# Tuning a minibinder against a DUF1488 protein

The target is a DUF1488 domain-containing protein from Stappiaceae, and the sequence used here may be a single domain of it. The site consists mainly of a loop near its N-terminus, a second short loop and the strands flanking that second loop.

Target sequence: MALNFPNQSRSFDPGRQSIRFTGYDGVFEISVFVQVDLLRRVTDKPMSDETLCLAAFDGMRKKVEGHVSKAYSRRRGATLILTADDIK

The binder is a helical minibinder of 93 residues that meets the site with helices 3 and 4.

Starting sequence: SLAERIAKALEEAEDEETFRRIVEEFAKLTGVPVSDVEASFRFFREGIREFRRMLEAAKGDEEEVREIEELKRRFVKNFLRDVRWWEEKARQQ

Folding the sequences together gives this model.
């Protein structure tokens, strides 16, 4: 079952060191947290800057969405945490 | 708010002409590409139609109706956040 990602908004959660955004399984919301460690693999810059983290996410968002869909097929639930291990 | 008025108008729009007018007006106001606005607004409207179908099927089951209404409330909240995000980005450009 394919997820949809109709919402463009996303935010940085410093307490979780993650980018948060929303996907949908039909009309059912999936809250996605993408750990900044995953983003760090695609950039050679420090990911401690919120602006840099958001920019990195924006540049790889479509790839992240694909990985989220794969992870969701195994770990169904209202919340999904995507880590660097999910792309190995 | 403008976001709330848009959501209400999309929920009430039963024909494609009204829908397209809403999309085009928002795209013009914000500078967001029409295709991006249309995809977002259409997903929202189709979701609202799905909630209507779910509520009709659940008629008579008060607990199920409450659960569906909570899902709809969150669905609308996420849409309003996204519309406001587009408005804010447009002001920064």
């Amino acid at each position: 079952m394919a997820l949809n990602f109709p919402n463009q908004s996303r935010s940085f959660d410093p307490g979780r060191q993650s980018i948060r955004f929303t996907g949908y399984d039909g009309v059912f919301e999936i809250s996605v947290f993408v750990q900044v460690d995953l983003l760090r693999r695609v950039t050679d810059k420090p990911m401690s800057d919120e602006t840099l983290c958001l920019a990195a996410f924006d540049g790889m968002r479509k790839k992240v969405e694909g990985h989220v869909s794969k992870a969701y097929s195994r770990r169904r639930g209202a919340t999904l945490i995507l880590t660097a291990d999910d792309i190995k | 708010s403008l976001a709330e008025r848009i959501a209400k108008a999309l929920e009430e729009a039963e024909d494609e002409e009204t829908f397209r007018r809403i999309v085009e007006e928002f795209a013009k106001l914000t500078g967001v590409p029409v295709s991006d606005v249309e995809a977002s607004f259409r997903f929202f409207r189709e979701g609202i139609r799905e909630f209507r179908r779910m509520l009709e099927a659940a008629k008579g089951d008060e607990e199920e109706v409450r659960e569906i209404e909570e899902l709809k409330r969150r669905f609308v909240k996420n849409f309003l956040r996204d519309v406001r995000w587009w408005e804010e980005k447009a002001r920064q450009q």

All structures and changes in binding described here are computed predictions rather than experimental observations. Each design adds a mutation to the template, meaning the best design so far.

## Design 1: W85Y

What happens when the binder's Trp85, on helix 4, becomes tyrosine?

Result: The design outperforms the starting sequence in silico, and W85Y is carried forward. Tyrosine keeps the tryptophan's contacts with target Gln8 and Ser9 and also reaches Arg10, although binder Asp82 loses a hydrogen bond to Ser9. The slimmer ring may fit this loop better.

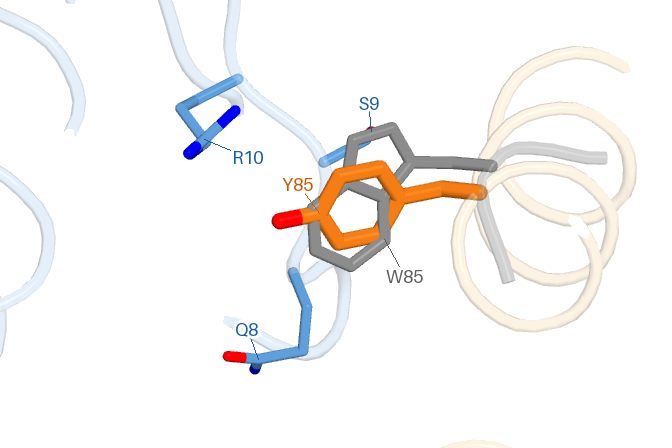
W85Y beside target Gln8, Ser9 and Arg10, with the old side chain in gray, the new one in orange and target residues in blue. In every panel, a dashed line is a polar contact in that particular model; some don't hold up in repeat predictions, and the text doesn't count them.

## Design 2: D82W

How does tryptophan fare in place of the binder's Asp82, on helix 4?

Result: It underperforms the template by a wide margin in silico. Aspartate lies against target Asn7 and Gln8 and hydrogen-bonds to the backbone of Gln8 and Ser9. The mutant cannot be placed reliably on the target, perhaps because a bulky ring cannot occupy this polar spot.

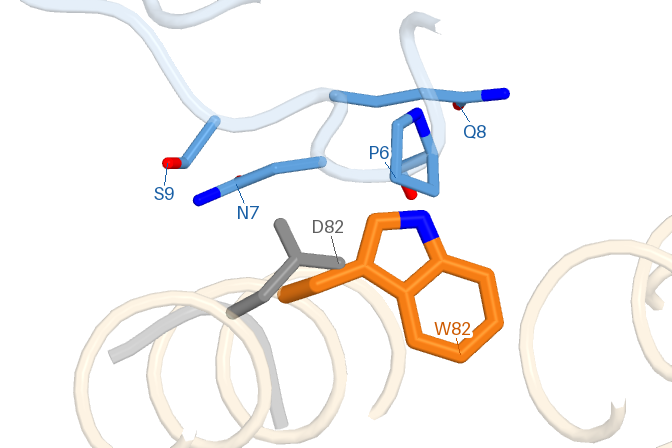
D82W with target Pro6, Asn7, Gln8 and Ser9.

## Design 3: D82E

What if the binder's Asp82 keeps its charge but lengthens to glutamate?

Result: In silico, the design falls far below the template. Glutamate still bonds to the backbone of target Gln8 but not to that of Ser9, and binder Tyr85 leaves target Arg10. Despite new contacts elsewhere on helix 4, the extra carbon probably puts the carboxylate out of step with the loop.

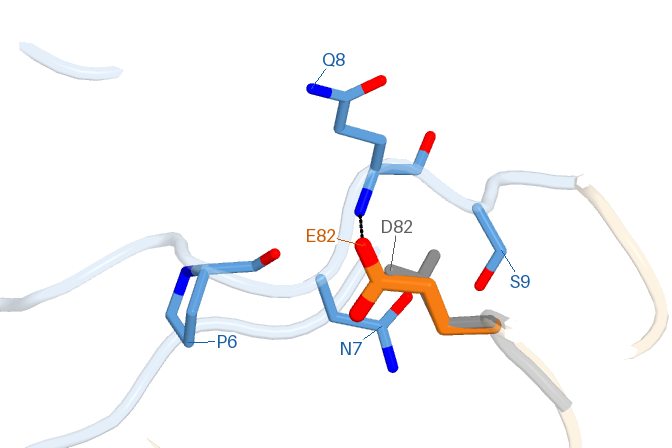
D82E near target Pro6, Asn7, Gln8 and Ser9.

## Design 4: F79Q

What does polar glutamine do in place of the binder's Phe79, on helix 4?

Result: This mutation underperforms in silico and is dropped. Phenylalanine only grazes target Asn7, whereas glutamine hydrogen-bonds to Asn7 and Tyr24. Binder Tyr85, however, loses target Arg10. The new bonds may not repay the cost of taking an amide out of water and removing a hydrophobic ring.

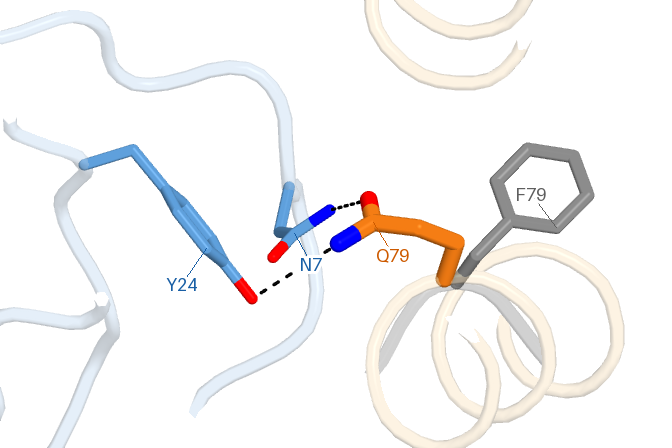
F79Q with target Asn7 and Tyr24.

## Design 5: F51Y

What comes of adding a hydroxyl to the binder's Phe51, on helix 3?

Result: The template outperforms the mutant in silico. Both rings rest against target Val27, and tyrosine adds a hydrogen bond to its backbone, while binder Met54 gains contact with target Phe28. These apparent gains do not explain the decline.

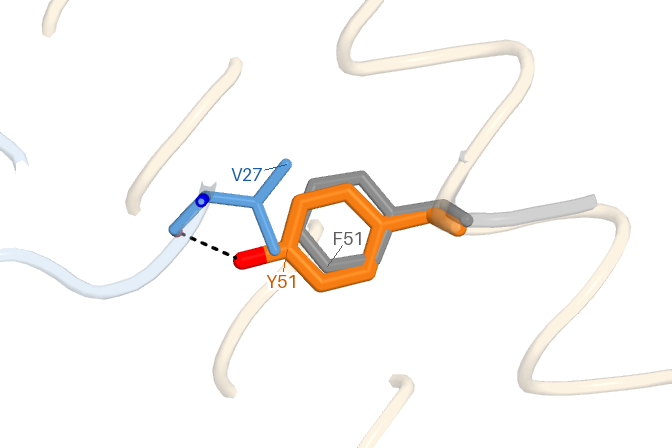
F51Y next to target Val27.

## Design 6: D82N

How does the binder respond when its Asp82 becomes asparagine?

Result: The design outperforms the template in silico and replaces it, now carrying W85Y and D82N. Asparagine still touches target Asn7 and keeps the backbone bonds to Gln8 and Ser9. Elsewhere, binder Asp36 gains a hydrogen bond to target Gln8, binder Ser40 bonds to the backbone of target Pro6, and binder Arg81 meets target Ser9.

Asparagine has the reach of aspartate but is neutral and can donate hydrogen bonds as well as accept them, which plausibly suits a close approach to backbone.

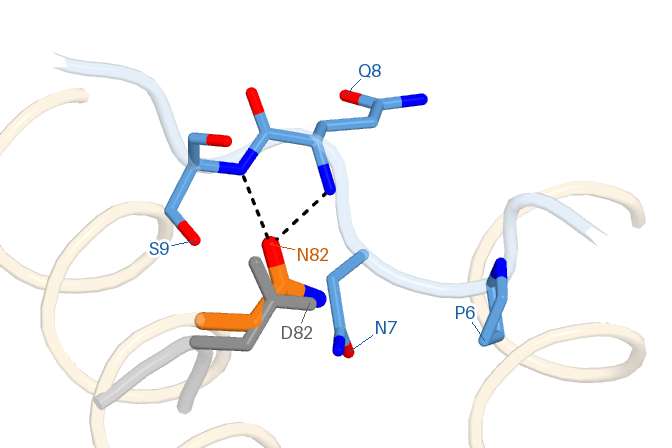
D82N alongside target Pro6, Asn7, Gln8 and Ser9.

## Design 7: R81Q

What follows when the binder's Arg81, on helix 4, becomes glutamine?

Result: The design is about level with the template in silico, so Arg81 stays. Arginine touches target Ser9 and sits near the like charge of target Arg20. Glutamine removes that pairing and hydrogen-bonds to target Asn7 and Ser9. However, binder Asn78 shifts its bonds from target Tyr24 and Glu29 to Asn7, and binder Asn82 lets go of the Ser9 backbone, so gains and losses may cancel.

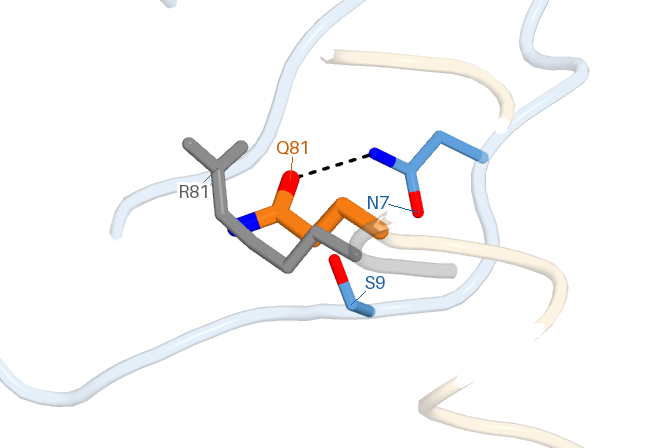
R81Q with target Asn7 and Ser9.

## Design 8: K72R

Does it matter if the binder's Lys72, on helix 4, becomes arginine?

Result: Performance in silico is essentially unchanged, and the template stands. Neither side chain holds a lasting contact with the target, and both are positively charged.

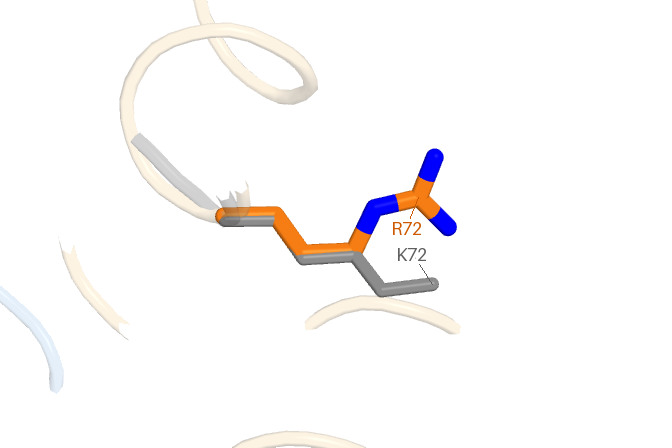
K72R, with no target residue close enough to draw.

## Design 9: F43T

How does threonine compare with the binder's Phe43, on helix 3?

Result: It underperforms severely in silico. Phenylalanine spans target Asn4, Pro6 and Tyr24. Threonine touches Pro6 and hydrogen-bonds to Asn4 but misses Tyr24, and binder Asn82 loses its bond to the target Ser9 backbone. A small polar group seems unable to replace the ring's broad surface.

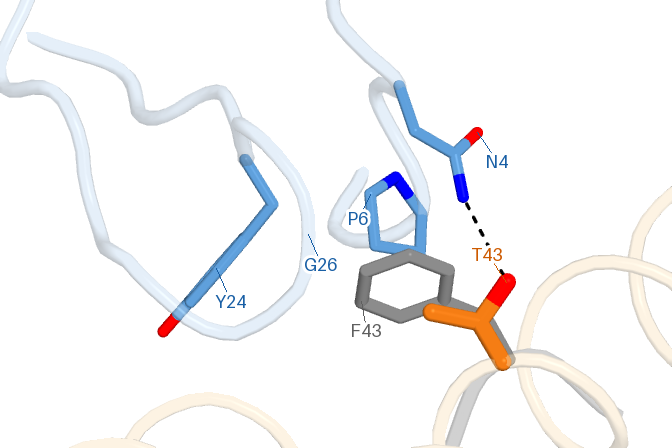
F43T among target Asn4, Pro6, Tyr24 and Gly26.

## Design 10: E25D

What is the effect of shortening the binder's Glu25, on helix 2, to aspartate?

Result: The two perform about equally in silico, and Glu25 is retained. Neither acid engages the target steadily, which probably explains the tie.

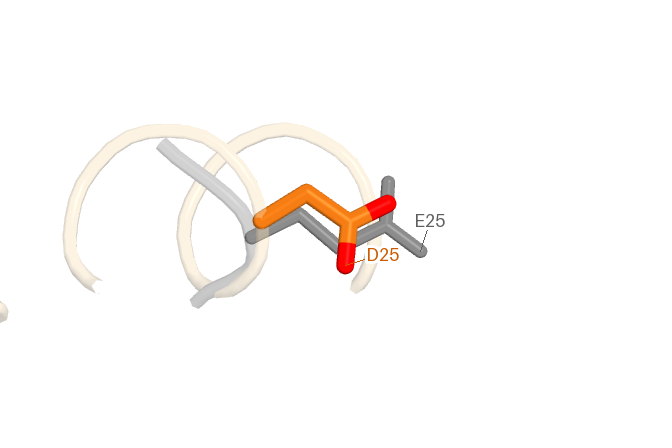
E25D, with no target residue within drawing range.

## Design 11: F43W

What happens when the binder's Phe43 grows to tryptophan?

Result: The larger ring underperforms the template in silico. It keeps target Pro6 and Tyr24 but loses Asn4, and binder Arg81 slips off target Ser9. Ring shape appears to matter here along with aromatic character.

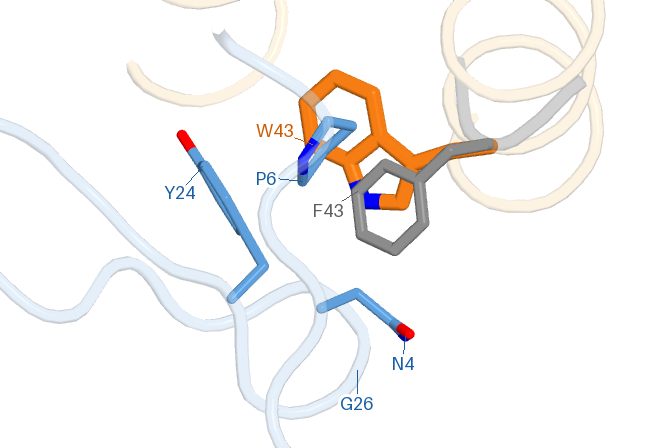
F43W with target Asn4, Pro6, Tyr24 and Gly26.

## Design 12: E70A

How does the design fare with the binder's Glu70, on helix 4, trimmed to alanine?

Result: It roughly matches the template in silico and is not adopted. Neither residue makes a persistent target contact, so this charge seems dispensable for the interface.

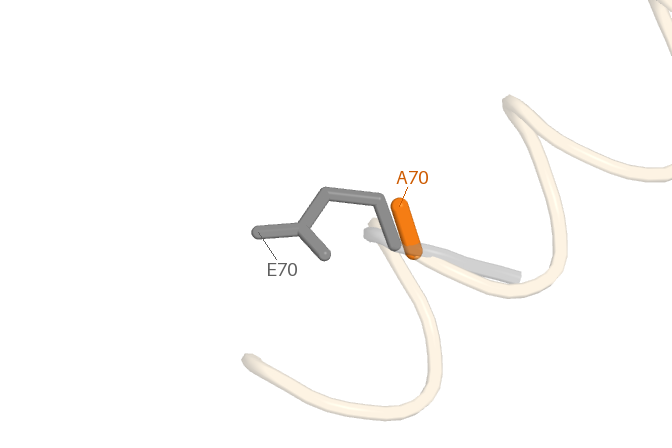
E70A, with no target residue near enough to show.

## Design 13: F43H

What does histidine do in place of the binder's Phe43?

Result: The template outperforms it by a large margin in silico. Where phenylalanine covers target Asn4, Pro6 and Tyr24, the mutant gives no dependable model of the complex. Histidine may be too small and polar for this patch.

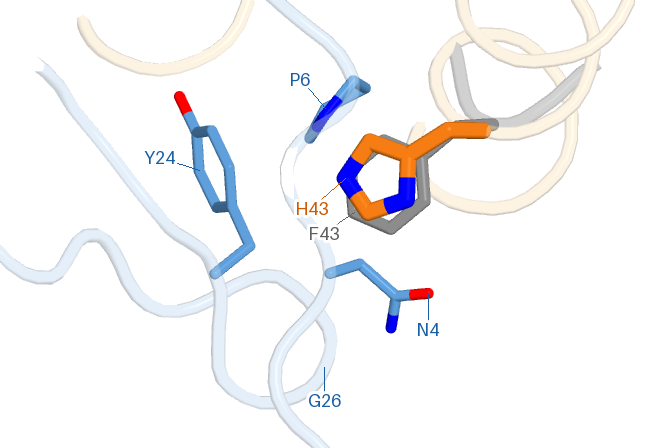
F43H laid onto the earlier design's pose, with target Asn4, Pro6, Tyr24 and Gly26.

## Design 14: F51W

What if the binder's Phe51 becomes tryptophan?

Result: In silico it is close to a tie, and Phe51 remains. Tryptophan extends the contact from target Val27 to Phe28, but binder Leu71 loses Phe28. Among other shifts, binder Phe43 trades target Asn4 for Gly26. The bigger ring seems mostly to redistribute contacts.

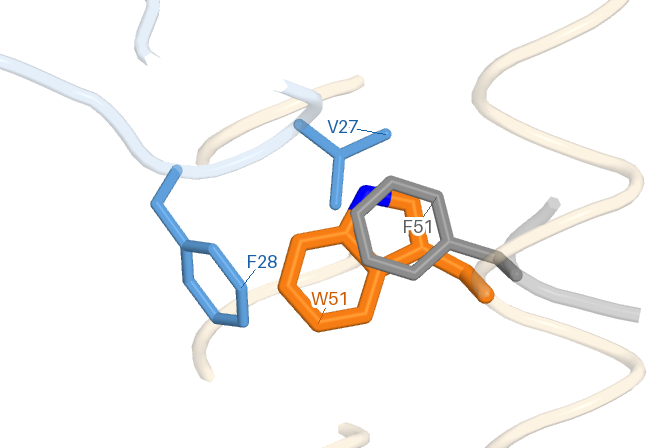
F51W beside target Val27 and Phe28.

## Design 15: F51Y

How does tyrosine at binder position 51 fare now that the template carries Asn82?

Result: This time it runs about even with the template in silico, and it is not kept. As in design 5, it adds a backbone bond to the existing contact with target Val27, and binder Met54 meets target Phe28. Binder Arg81 also loses target Ser9. The contacts do not explain why the two backgrounds differ, but the hydroxyl helps in neither.

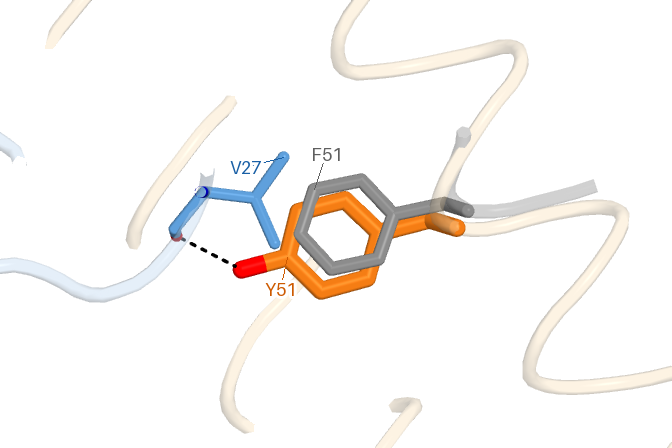
F51Y with target Val27.

## Design 16: F75Y

Does it matter if the binder's Phe75, on helix 4, becomes tyrosine?

Result: The mutant underperforms in silico. Its ring keeps target Tyr24 and adds Val27, but binder Asp36 loses its bond to target Gln8, and binder Asn82 swaps the backbone of target Ser9 for that of Pro6. Making room for the hydroxyl may disturb the fit along the loop.

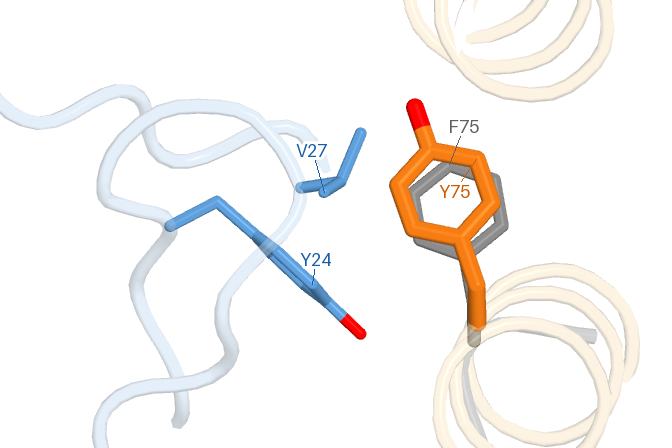
F75Y near target Tyr24 and Val27.

## Design 17: Y85W

What happens if the binder's Tyr85 returns to tryptophan, with Asn82 in place?

Result: The reversal heavily underperforms the template in silico. Both rings touch target Gln8, Ser9 and Arg10, and only the contact of binder Arg81 with Ser9 is lost, which hardly explains so large a drop. The direction agrees with design 1.

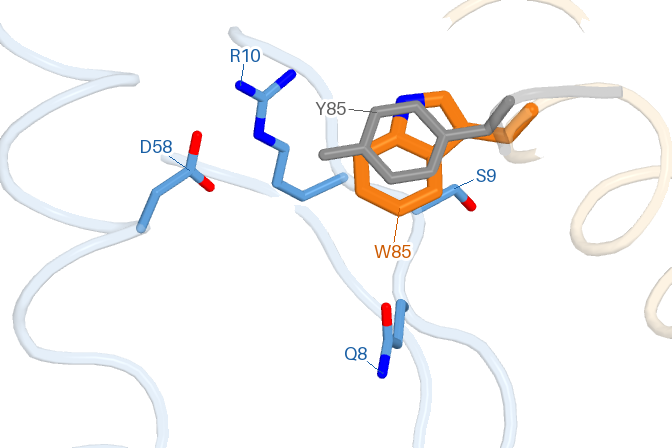
Y85W with target Gln8, Ser9, Arg10 and Asp58.

## Design 18: F43Y

How does tyrosine compare with the binder's Phe43?

Result: It is on a par with the template in silico, and Phe43 is kept. Tyrosine preserves the contacts with target Asn4, Pro6 and Tyr24 and adds a hydrogen bond to the Gly26 backbone. The shared six-membered ring probably does the work, with little net help from the hydroxyl.

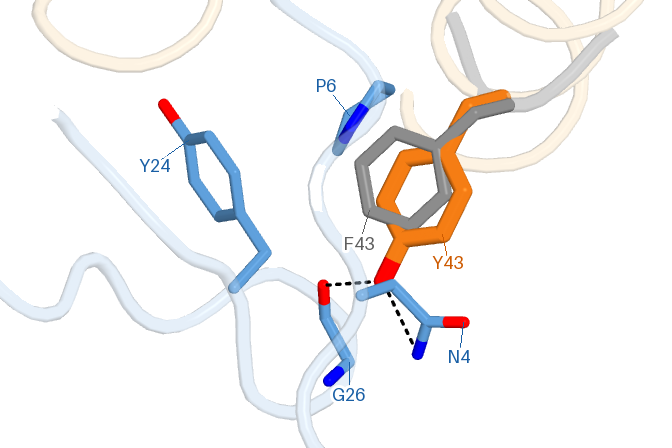
F43Y among target Asn4, Pro6, Tyr24 and Gly26.

## Design 19: W86N

What follows when the binder's Trp86, on helix 4, becomes asparagine?

Result: The design underperforms in silico, leaving the template unchanged. Tryptophan both lies against target Gln8 and hydrogen-bonds to it, whereas asparagine keeps only the bond. Binder Asp36 also loses Gln8, and binder Asn78 trades target Glu29 for Asn7. The indole's flat surface may help hold Gln8 in position.

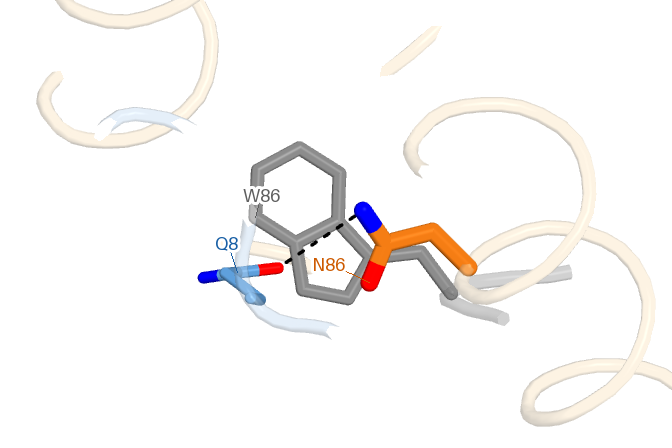
W86N next to target Gln8.

## The best design

Design 6, carrying W85Y and D82N, is the best overall. It far outperforms the starting sequence in silico, and its interface is predicted with confidence.

Final sequence: SLAERIAKALEEAEDEETFRRIVEEFAKLTGVPVSDVEASFRFFREGIREFRRMLEAAKGDEEEVREIEELKRRFVKNFLRNVRYWEEKARQQ

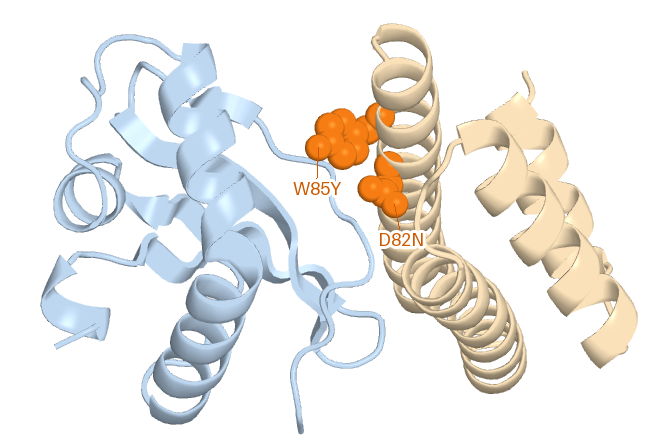
The whole final complex, with the target in pale blue, the binder in pale orange and the mutated side chains, Asn82 and Tyr85, as orange spheres.

## What this target wants from a binder

Along the target loop from Asn7 to Arg10, the predictions favor a short, neutral amide with aromatic neighbors. Binder Asn82 bonds to the loop's backbone, binder Tyr85 lies along it, and binder Trp86 covers target Gln8. They disfavor glutamate or tryptophan at binder position 82, tryptophan at 85 and asparagine at 86.

Over target Asn4, Pro6 and Tyr24, they favor phenylalanine or tyrosine at binder position 43, with tryptophan poorer and threonine or histidine much poorer. Phenylalanine is also preferred to tyrosine at binder position 75 and to glutamine at 79. At binder position 51, facing target Val27, neither larger aromatic improves on it.

Binder Asp36, Ser40 and Asn78 add hydrogen bonds, binder Glu50 and Leu71 touch target Val27 and Phe28 respectively, and binder Arg74 forms a salt bridge with target Glu29, though none of these is tested by mutation. The changes tried at binder positions 25, 70, 72 and 81 make little difference.

Overall, the predictions favor matching the length and ring shape of each side chain to the site, and they give no advantage to mutations that add a hydrogen bond by making an interface phenylalanine more polar.